# Interface substitutions in a minibinder against a Nocardia DUF4254 protein

The target was a DUF4254 domain-containing protein from Nocardia.

Target sequence: MAGPRPLLPSRDELLAACRGFPGVGDDPVSTAAAELAVLHRRRERIPYSALADSDTDRAARMREIDAWTRLVIPEPARDARLYPLTMGQVIDRLAESAALTHTVLAEGSDRVFWEASETVDDLAHAYSGLVARLLAGTRRLPPTFSSP

Starting minibinder sequence: MKTVEEYKKLIREAEDGEELLDAAEEFFGQDGTNDFIPEVLEVLFEAIERLKKEGKLTEDELEDLEDVIIFSPEGARRLRER

A model of the two together, with the target as the first chain:
């Protein structure tokens, strides 16, 4: 008997994906988030000629997150306040913060590592809060292609 | 497109939580502003304190502001310090 599967990952599944733990979530958002985290961890190590391709890959992963999110969240209430970031942007920032903890663990002081780790935890909690508001219909997200 | 100084002015002059949210959300939603985030956060936290003291910032509005602030690394750090 299959229980209902959440259409958006939990913050724990999302963090596990960003940290590179295998097989935790295979939904499109977790999959894209894991790839975003890899791209952030590798950015300082790739040659300059590869930066444009890396940024293109990152943007594509963010668009995949946005497309899935738009498909699965309910229509917002008419008075729902517009959030300033897309879900892709939110998760990209979480993936970047997770990637930073990896770099800082190898190279930084204990204080810098603990600050980076707290930021990851704070962003993950805020993600959960945003998801709850989206599912309740009390927040809405900007469209991905609203560039003038 | 507003300049950083225009956003700081809107934030300083916000008369209630809705005006503050509008200005803050617009600033954090624009691209290419990372170098300016620390100085805008200073003005924003001052405005939050002012409107809280005046009773013009609801708990829901404060939560909404924090949810915007938290997705910047400097913002996350500043929220922990409070």
């Amino acid at each position: 008997m299959a229980g209902p599967r959440p259409l958006l990952p939990s913050r724990d599944e999302l963090l596990a994906a960003c940290r590179g733990f295998p097989g935790v979530g295979d939904d499109p958002v977790s999959t894209a988030a894991a790839e975003l985290a890899v791209l952030h961890r590798r950015r300082e190590r790739i040659p300059y000629s590869a930066l444009a391709d890396s940024d293109t890959d990152r943007a594509a992963r963010m668009r995949e997150i946005d497309a899935w999110t738009r498909l699965v969240i309910p229509e917002p209430a008419r008075d729902a306040r517009l959030y300033p970031l897309t879900m892709g942007q939110v998760i990209d920032r979480l993936a970047e913060s997770a990637a930073l903890t990896h770099t800082v663990l190898a190279e930084g002081s204990d204080r810098v590592f603990w600050e980076a780790s707290e930021t990851v935890d704070d962003l993950a909690h805020a993600y959960s809060g945003l998801v709850a508001r989206l599912l309740a219909g009390t927040r809405r997200l900007p469209p991905t292609f609203s560039s003038p | 497109m507003k300049t950083v100084e225009e956003y700081k002015k809107l934030i300083r002059e916000a008369e209630d939580g809705e005006e503050l949210l509008d200005a803050a959300e617009e600033f954090f939603g624009q691209d290419g502003t990372n170098d300016f985030i620390p100085e805008v956060l200073e003005v924003l936290f001052e405005a939050i304190e002012r409107l809280k003291k005046e009773g013009k910032l609801t708990e829901d509005e404060l939560e909404d502001l924090e949810d915007v602030i938290i997705f910047s690394p400097e913002g996350a750090r500043r929220l922990r310090e409070r």

All structures and binding outcomes described here were computed, and none was tested by experiment.

## The basic loops and the hydrophobic patch

In the first step, binding was modelled for D22L with D64E, which hurt it relative to the starting design. The binder's Asp22, on helix 2, had formed a salt bridge with target Arg81, while its Asp64, on helix 4, had paired with target Arg133 and Arg139. The variant could not be placed reliably. Removing one charge and lengthening the reach of another may have disturbed these pairings.

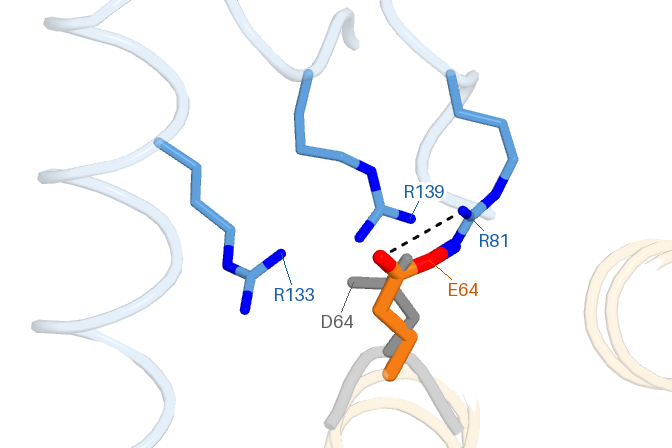
D64E is shown near target Arg81, Arg133 and Arg139, with the old side chain gray, the new one orange and the target's residues blue. These views use one predicted model apiece and draw its polar contacts as dashes; the text follows the consensus of the predictions, so the two can differ.

What L21W and F71K did to predicted binding was weaken it greatly, so the starting design remained the running best. Binder Leu21 had rested against target Arg81. Binder Phe71 had lain among target Tyr83, Leu85, Val90, Leu123 and Ala126, with a backbone hydrogen bond to Arg93. No dependable pose emerged, but burying a charged lysine in that hydrophobic patch was a likely cost.

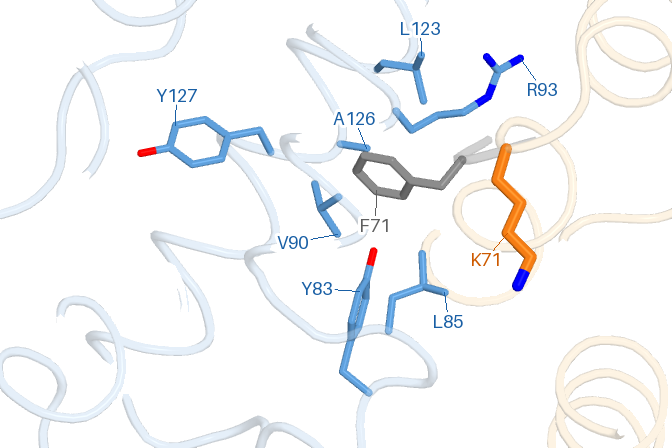
F71K is shown among target Tyr83, Leu85, Val90, Arg93, Leu123, Ala126 and Tyr127.

Applied to the running best, E25K and V68L favored binding in the model, and both were carried forward. Binder Lys25 kept the contact with target Pro84 but gave up the glutamate's salt bridges to Arg81 and Arg139. Binder Leu68 reached target Leu85, whereas the shorter valine had met Pro84. Nearby, binder Asp60 and Asp64 gained contacts with target Arg81 and Pro84, respectively, although binder Asp67 lost its bridge to target Arg133. A closer fit of helix 4 against the loop may have outweighed the lost ion pairs.

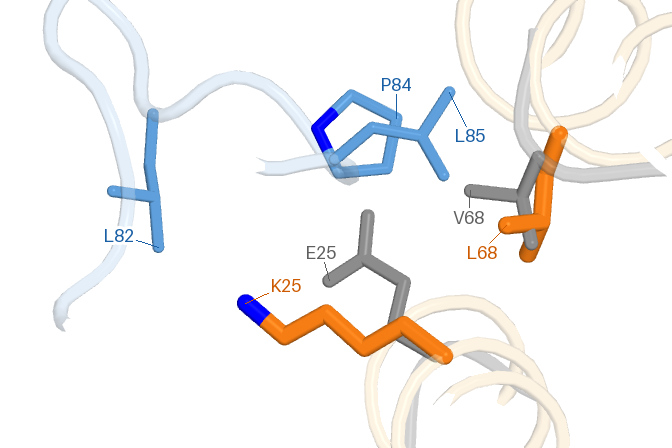
E25K and V68L are shown beside target Leu82, Pro84 and Leu85, with the old binder laid onto the new pose.

## The target's helical face and the adjoining loop

For the variant with L10A, N34D, R77K and L79K, binding was predicted to improve, and it became the running best. None of these binder positions had made steady contact with the target, and afterwards only Lys77 grazed it, at target Glu115 and Thr119. The contacts did not explain the gain.

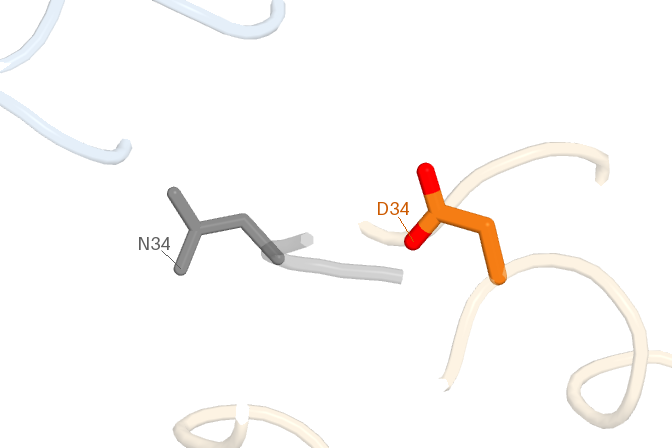
N34D is shown with the old binder laid onto the new pose and no target residue close enough to draw.

It seemed from the model that K25F, F71W, K77D and R80T left affinity far lower, and they were discarded. Binder Phe25 spread over target Arg81, Leu82 and Pro84, and binder Trp71 occupied the hydrophobic patch with a hydrogen bond to target Tyr83. However, the pose shifted and binder Leu68 left target Leu85. On helix 5, binder Arg80 had lain against target Glu118, hydrogen-bonded to Thr119 and paired with Asp122, whereas neither Thr80 nor Asp77 engaged the target. Losing that anchor and accommodating a larger ring were both plausible causes.

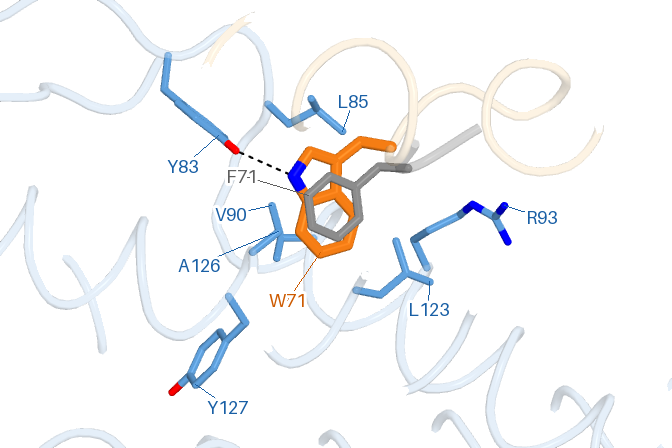
F71W is shown among target Tyr83, Leu85, Val90, Arg93, Leu123, Ala126 and Tyr127.

What D64I, L68V, I70L and A76T produced was weaker predicted binding, leaving the running best unchanged. Binder Ile64 still touched target Arg81 and Arg139 but could not form the aspartate's salt bridges. Binder Val68 fell short of target Leu85, and binder Leu70 only skimmed target Leu123, where isoleucine had sat firmly. The firmer contact of binder Thr76 with target Thr119 apparently did not compensate.

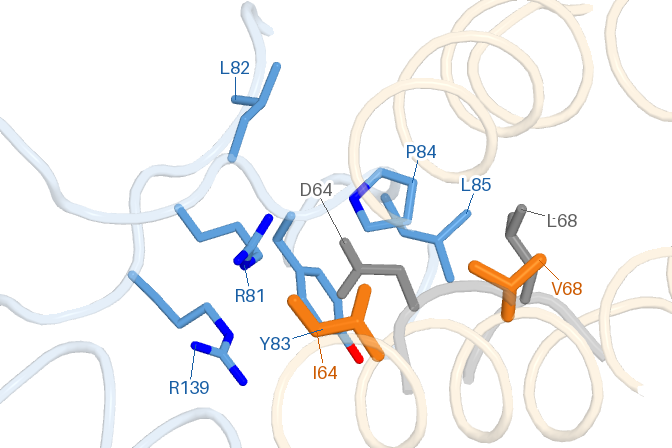
D64I and L68V are shown beside target Arg81 through Leu85 and Arg139.

Binding was next computed for L68M, I70T, F71L and R80M, which hurt it severely and were not kept. Binder Met68 and Thr70 retained their predecessors' partners, but the smaller Leu71 no longer reached target Ala126. Binder Met80 touched target Glu115 and lacked the arginine's polar bonds to Thr119 and Asp122. Poorer filling of the patch and the missing charge may both have contributed.

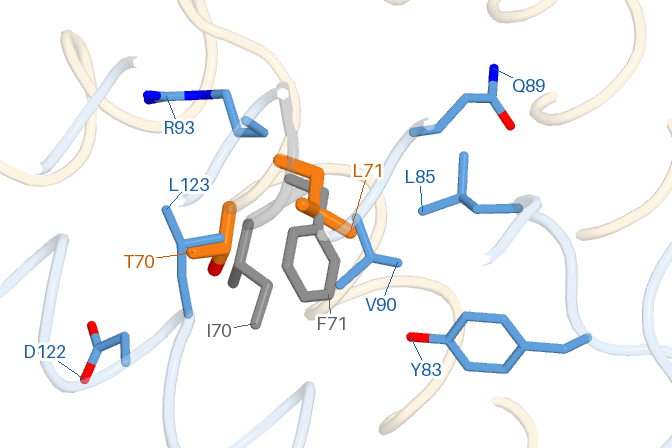
F71L and I70T are shown with target residues including Leu85, Val90, Arg93 and Leu123.

## Binder helices 4 and 5 and the loop between them

What V4A, D64S, S72D and E74Y did to modelled binding was weaken it sharply, and the running best stood. Of the original binder residues, only Asp64 had steadily engaged the target, bridging to Arg81 and Arg139 and touching Pro84. A small, neutral serine could not replace those bridges, but the variant's position was too uncertain to establish a cause.

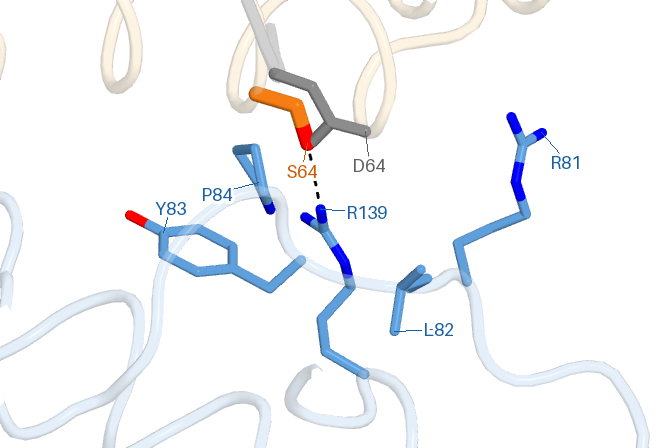
D64S is shown near target Arg81, Leu82, Tyr83, Pro84 and Arg139.

Applied to the running best, D60Y, L68A, P73Q and R80N strongly disfavored predicted binding and were dropped. Each replaced a contacting binder residue: Asp60 had met target Arg81, Leu68 target Pro84 and Leu85, Pro73 target Arg93, and Arg80 the acidic site around target Asp122. No reliable complex was obtained, perhaps because so much of the interface changed at once.

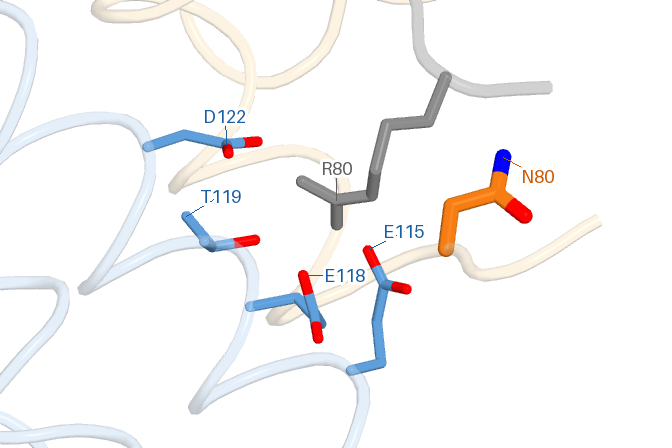
R80N is shown near target Glu115, Glu118, Thr119 and Asp122, with the variant laid onto the earlier design's pose.

For the variant with I70L, S72D, P73L and R80K, predicted binding deteriorated greatly, so nothing was carried forward. Binder Asp72 gained a salt bridge to target Arg93, binder Arg78 gained one to target Glu96, and binder Leu70 added a contact with target Asp122. Yet binder Leu73 lost the proline's contact with target Arg93, and binder Lys80 found no steady partner. The new ion pairs appeared to be a poor exchange.

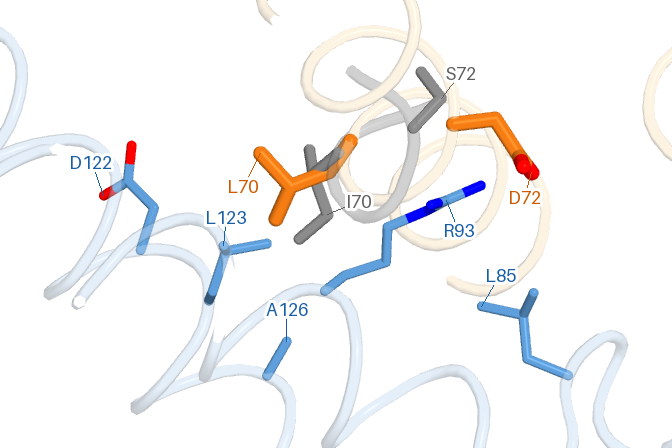
I70L and S72D are shown with target Leu85, Arg93, Asp122, Leu123 and Ala126.

It appeared that I70V and R80Y left computed affinity much lower, and both were set aside. Binder Val70 still met target Leu123, but binder Tyr80 made no lasting contact, and binder Pro73 parted from target Arg93. Because the substitution at position 70 was conservative, this step suggested that Arg80 mattered, without isolating it.

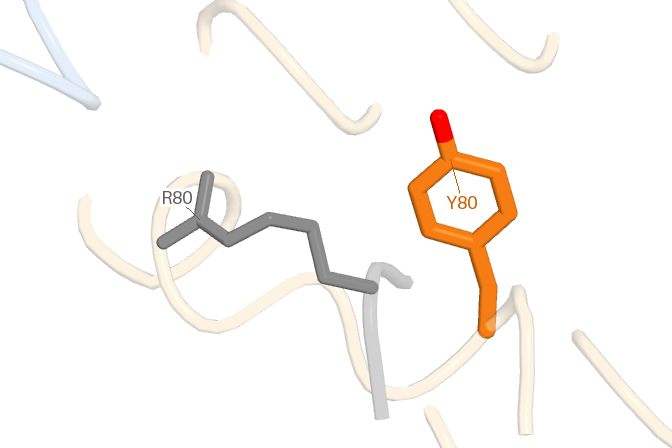
R80Y is shown with the old binder laid onto the new pose and no target residue near enough to draw.

What D60E and S72R produced was far weaker predicted binding, and neither was retained. Binder Glu60 preserved the contact with target Arg81, but binder Arg72 brought a positive charge close to target Arg93. The pose moved, and binder Phe71 and Pro73 both lost interactions with that target arginine, consistent with repulsion between like charges.

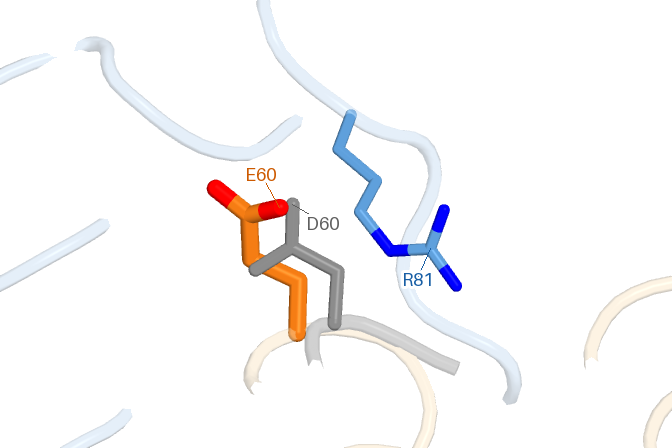
D60E is shown beside target Arg81.

## The target's arginine cluster and acidic site

Binding was then modelled for E46D with D64W, which helped it and gave a new running best. Binder position 46 had no steady target contact in either form. Binder Trp64 surrendered the aspartate's salt bridges, but lay against target Arg81 and Pro84 and hydrogen-bonded to the backbone of Leu82. Binder Glu18 and Asp60 now formed salt bridges with target Arg81, although binder Lys25 lost target Pro84 and binder Leu68 lost target Leu85. An indole offers a broad face and a hydrogen-bond donor, which plausibly suited this loop while neighboring acids balanced its charge.

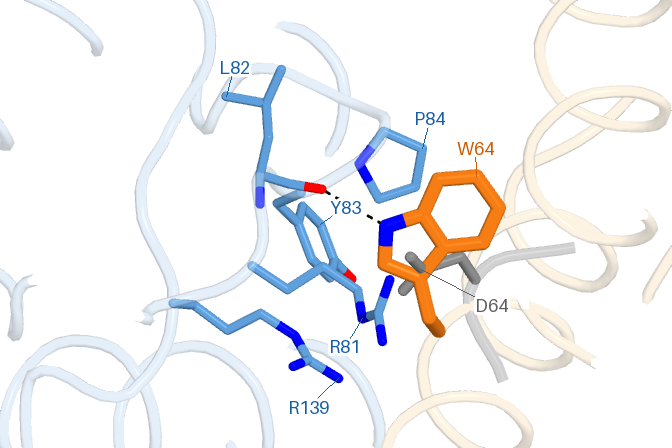
D64W is shown beside target Arg81, Leu82, Tyr83, Pro84 and Arg139.

What L21I, W64D, L68M and R80K did to predicted binding was weaken it, so the Trp64 design stayed in place. Binder Asp64 recovered its bridges to target Arg81 and Arg139 but lacked the bond to Leu82, and binder Asp60 lost its own bridges. Binder Ile21 only brushed target Arg81, while binder Met68 kept target Pro84. Binder Lys80 paired with target Glu118 and Asp122 without the arginine's hydrogen bonds to Thr119 and the Glu115 backbone. Matching charge alone may have been insufficient at either site.

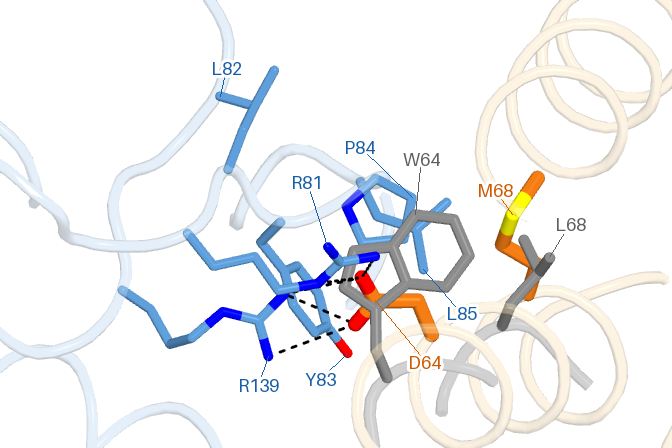
W64D and L68M are shown beside target Arg81 through Leu85 and Arg139.

Applied to the running best, K25G, F28L, D60E and D67E heavily disfavored modelled binding and were rejected. Binder Asp60 had bridged target Arg81, Arg133 and Arg139, of which Glu60 held only the last. Binder Glu67 exchanged the aspartate's hydrogen bond to target Tyr83 for a bridge to Arg133, and binder Trp64 lost its bond to target Leu82. Binder Gly25 and Leu28 made only glancing contacts. The longer acids probably fitted this network poorly, and glycine may also have loosened helix 2.

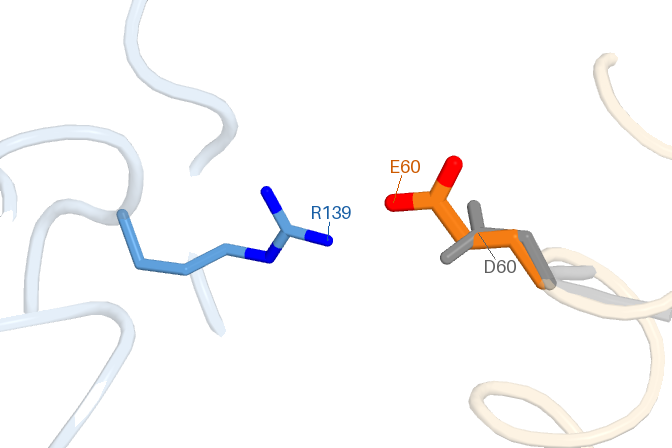
D60E is shown beside target Arg139, with the old binder laid onto the new pose.

For the variant with E61K and R80E, binding was predicted to deteriorate drastically, and the running best was kept. Binder Glu61 had paired with target Arg81, and binder Arg80 with target Asp122. No trustworthy pose was found, presumably because each reversal turned an attraction into a repulsion.

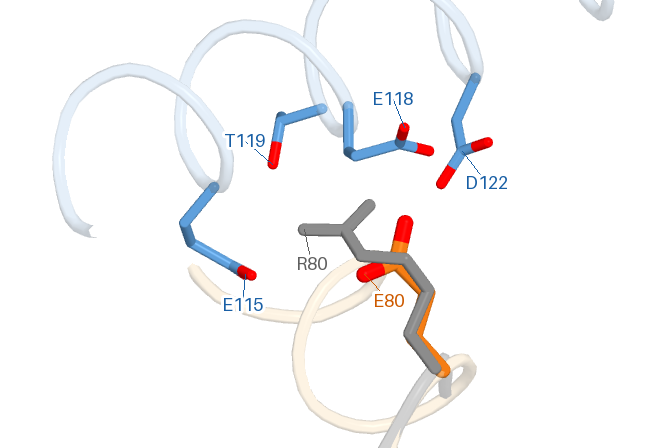
R80E is shown near target Glu115, Glu118, Thr119 and Asp122, with the variant laid onto the earlier design's pose.

## The interface as a whole

The best design overall carried L10A, E25K, N34D, E46D, D64W, V68L, R77K and L79K, and was predicted to bind far better than the starting design, through a confidently modelled interface.

Final sequence: MKTVEEYKKAIREAEDGEELLDAAKEFFGQDGTDDFIPEVLEVLFDAIERLKKEGKLTEDELEWLEDLIIFSPEGAKRKRER

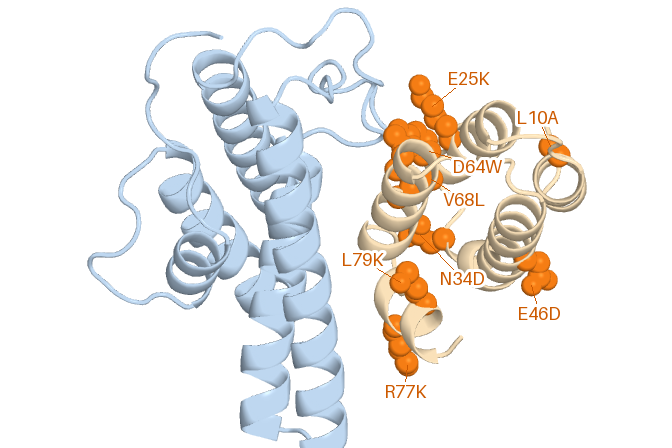
The final complex is shown with the target pale blue, the binder pale orange and the side chains that differ from the start as orange spheres.

The predictions favored an interface carried mainly by binder helix 4, although substitutions always came in groups and each preference remained an inference. Binder Phe71 and Ile70 suited the hydrophobic patch of target Leu85, Val90, Leu123 and Ala126. Along the target loop from Arg81 to Pro84, the favored binder residues were a hydrogen-bonding tryptophan at 64, a short aspartate at 67 and leucine at 68. Target Arg81, Arg133 and Arg139 were met by binder acids, chiefly Asp60, supported by Glu18, Glu61 and Glu63. On helix 5, binder Arg80 supplied both charge and hydrogen bonds to the site around target Thr119 and Asp122.

Every variant that replaced the binder's Ile70, Phe71, Ser72 or Arg80 fared worse. The predictions also argued against lengthening its acids at 60 and 67, and against placing like charges beside target Arg93 or Asp122. They favored preserving the hydrophobic fit and the arginine anchor over adding salt bridges at their expense.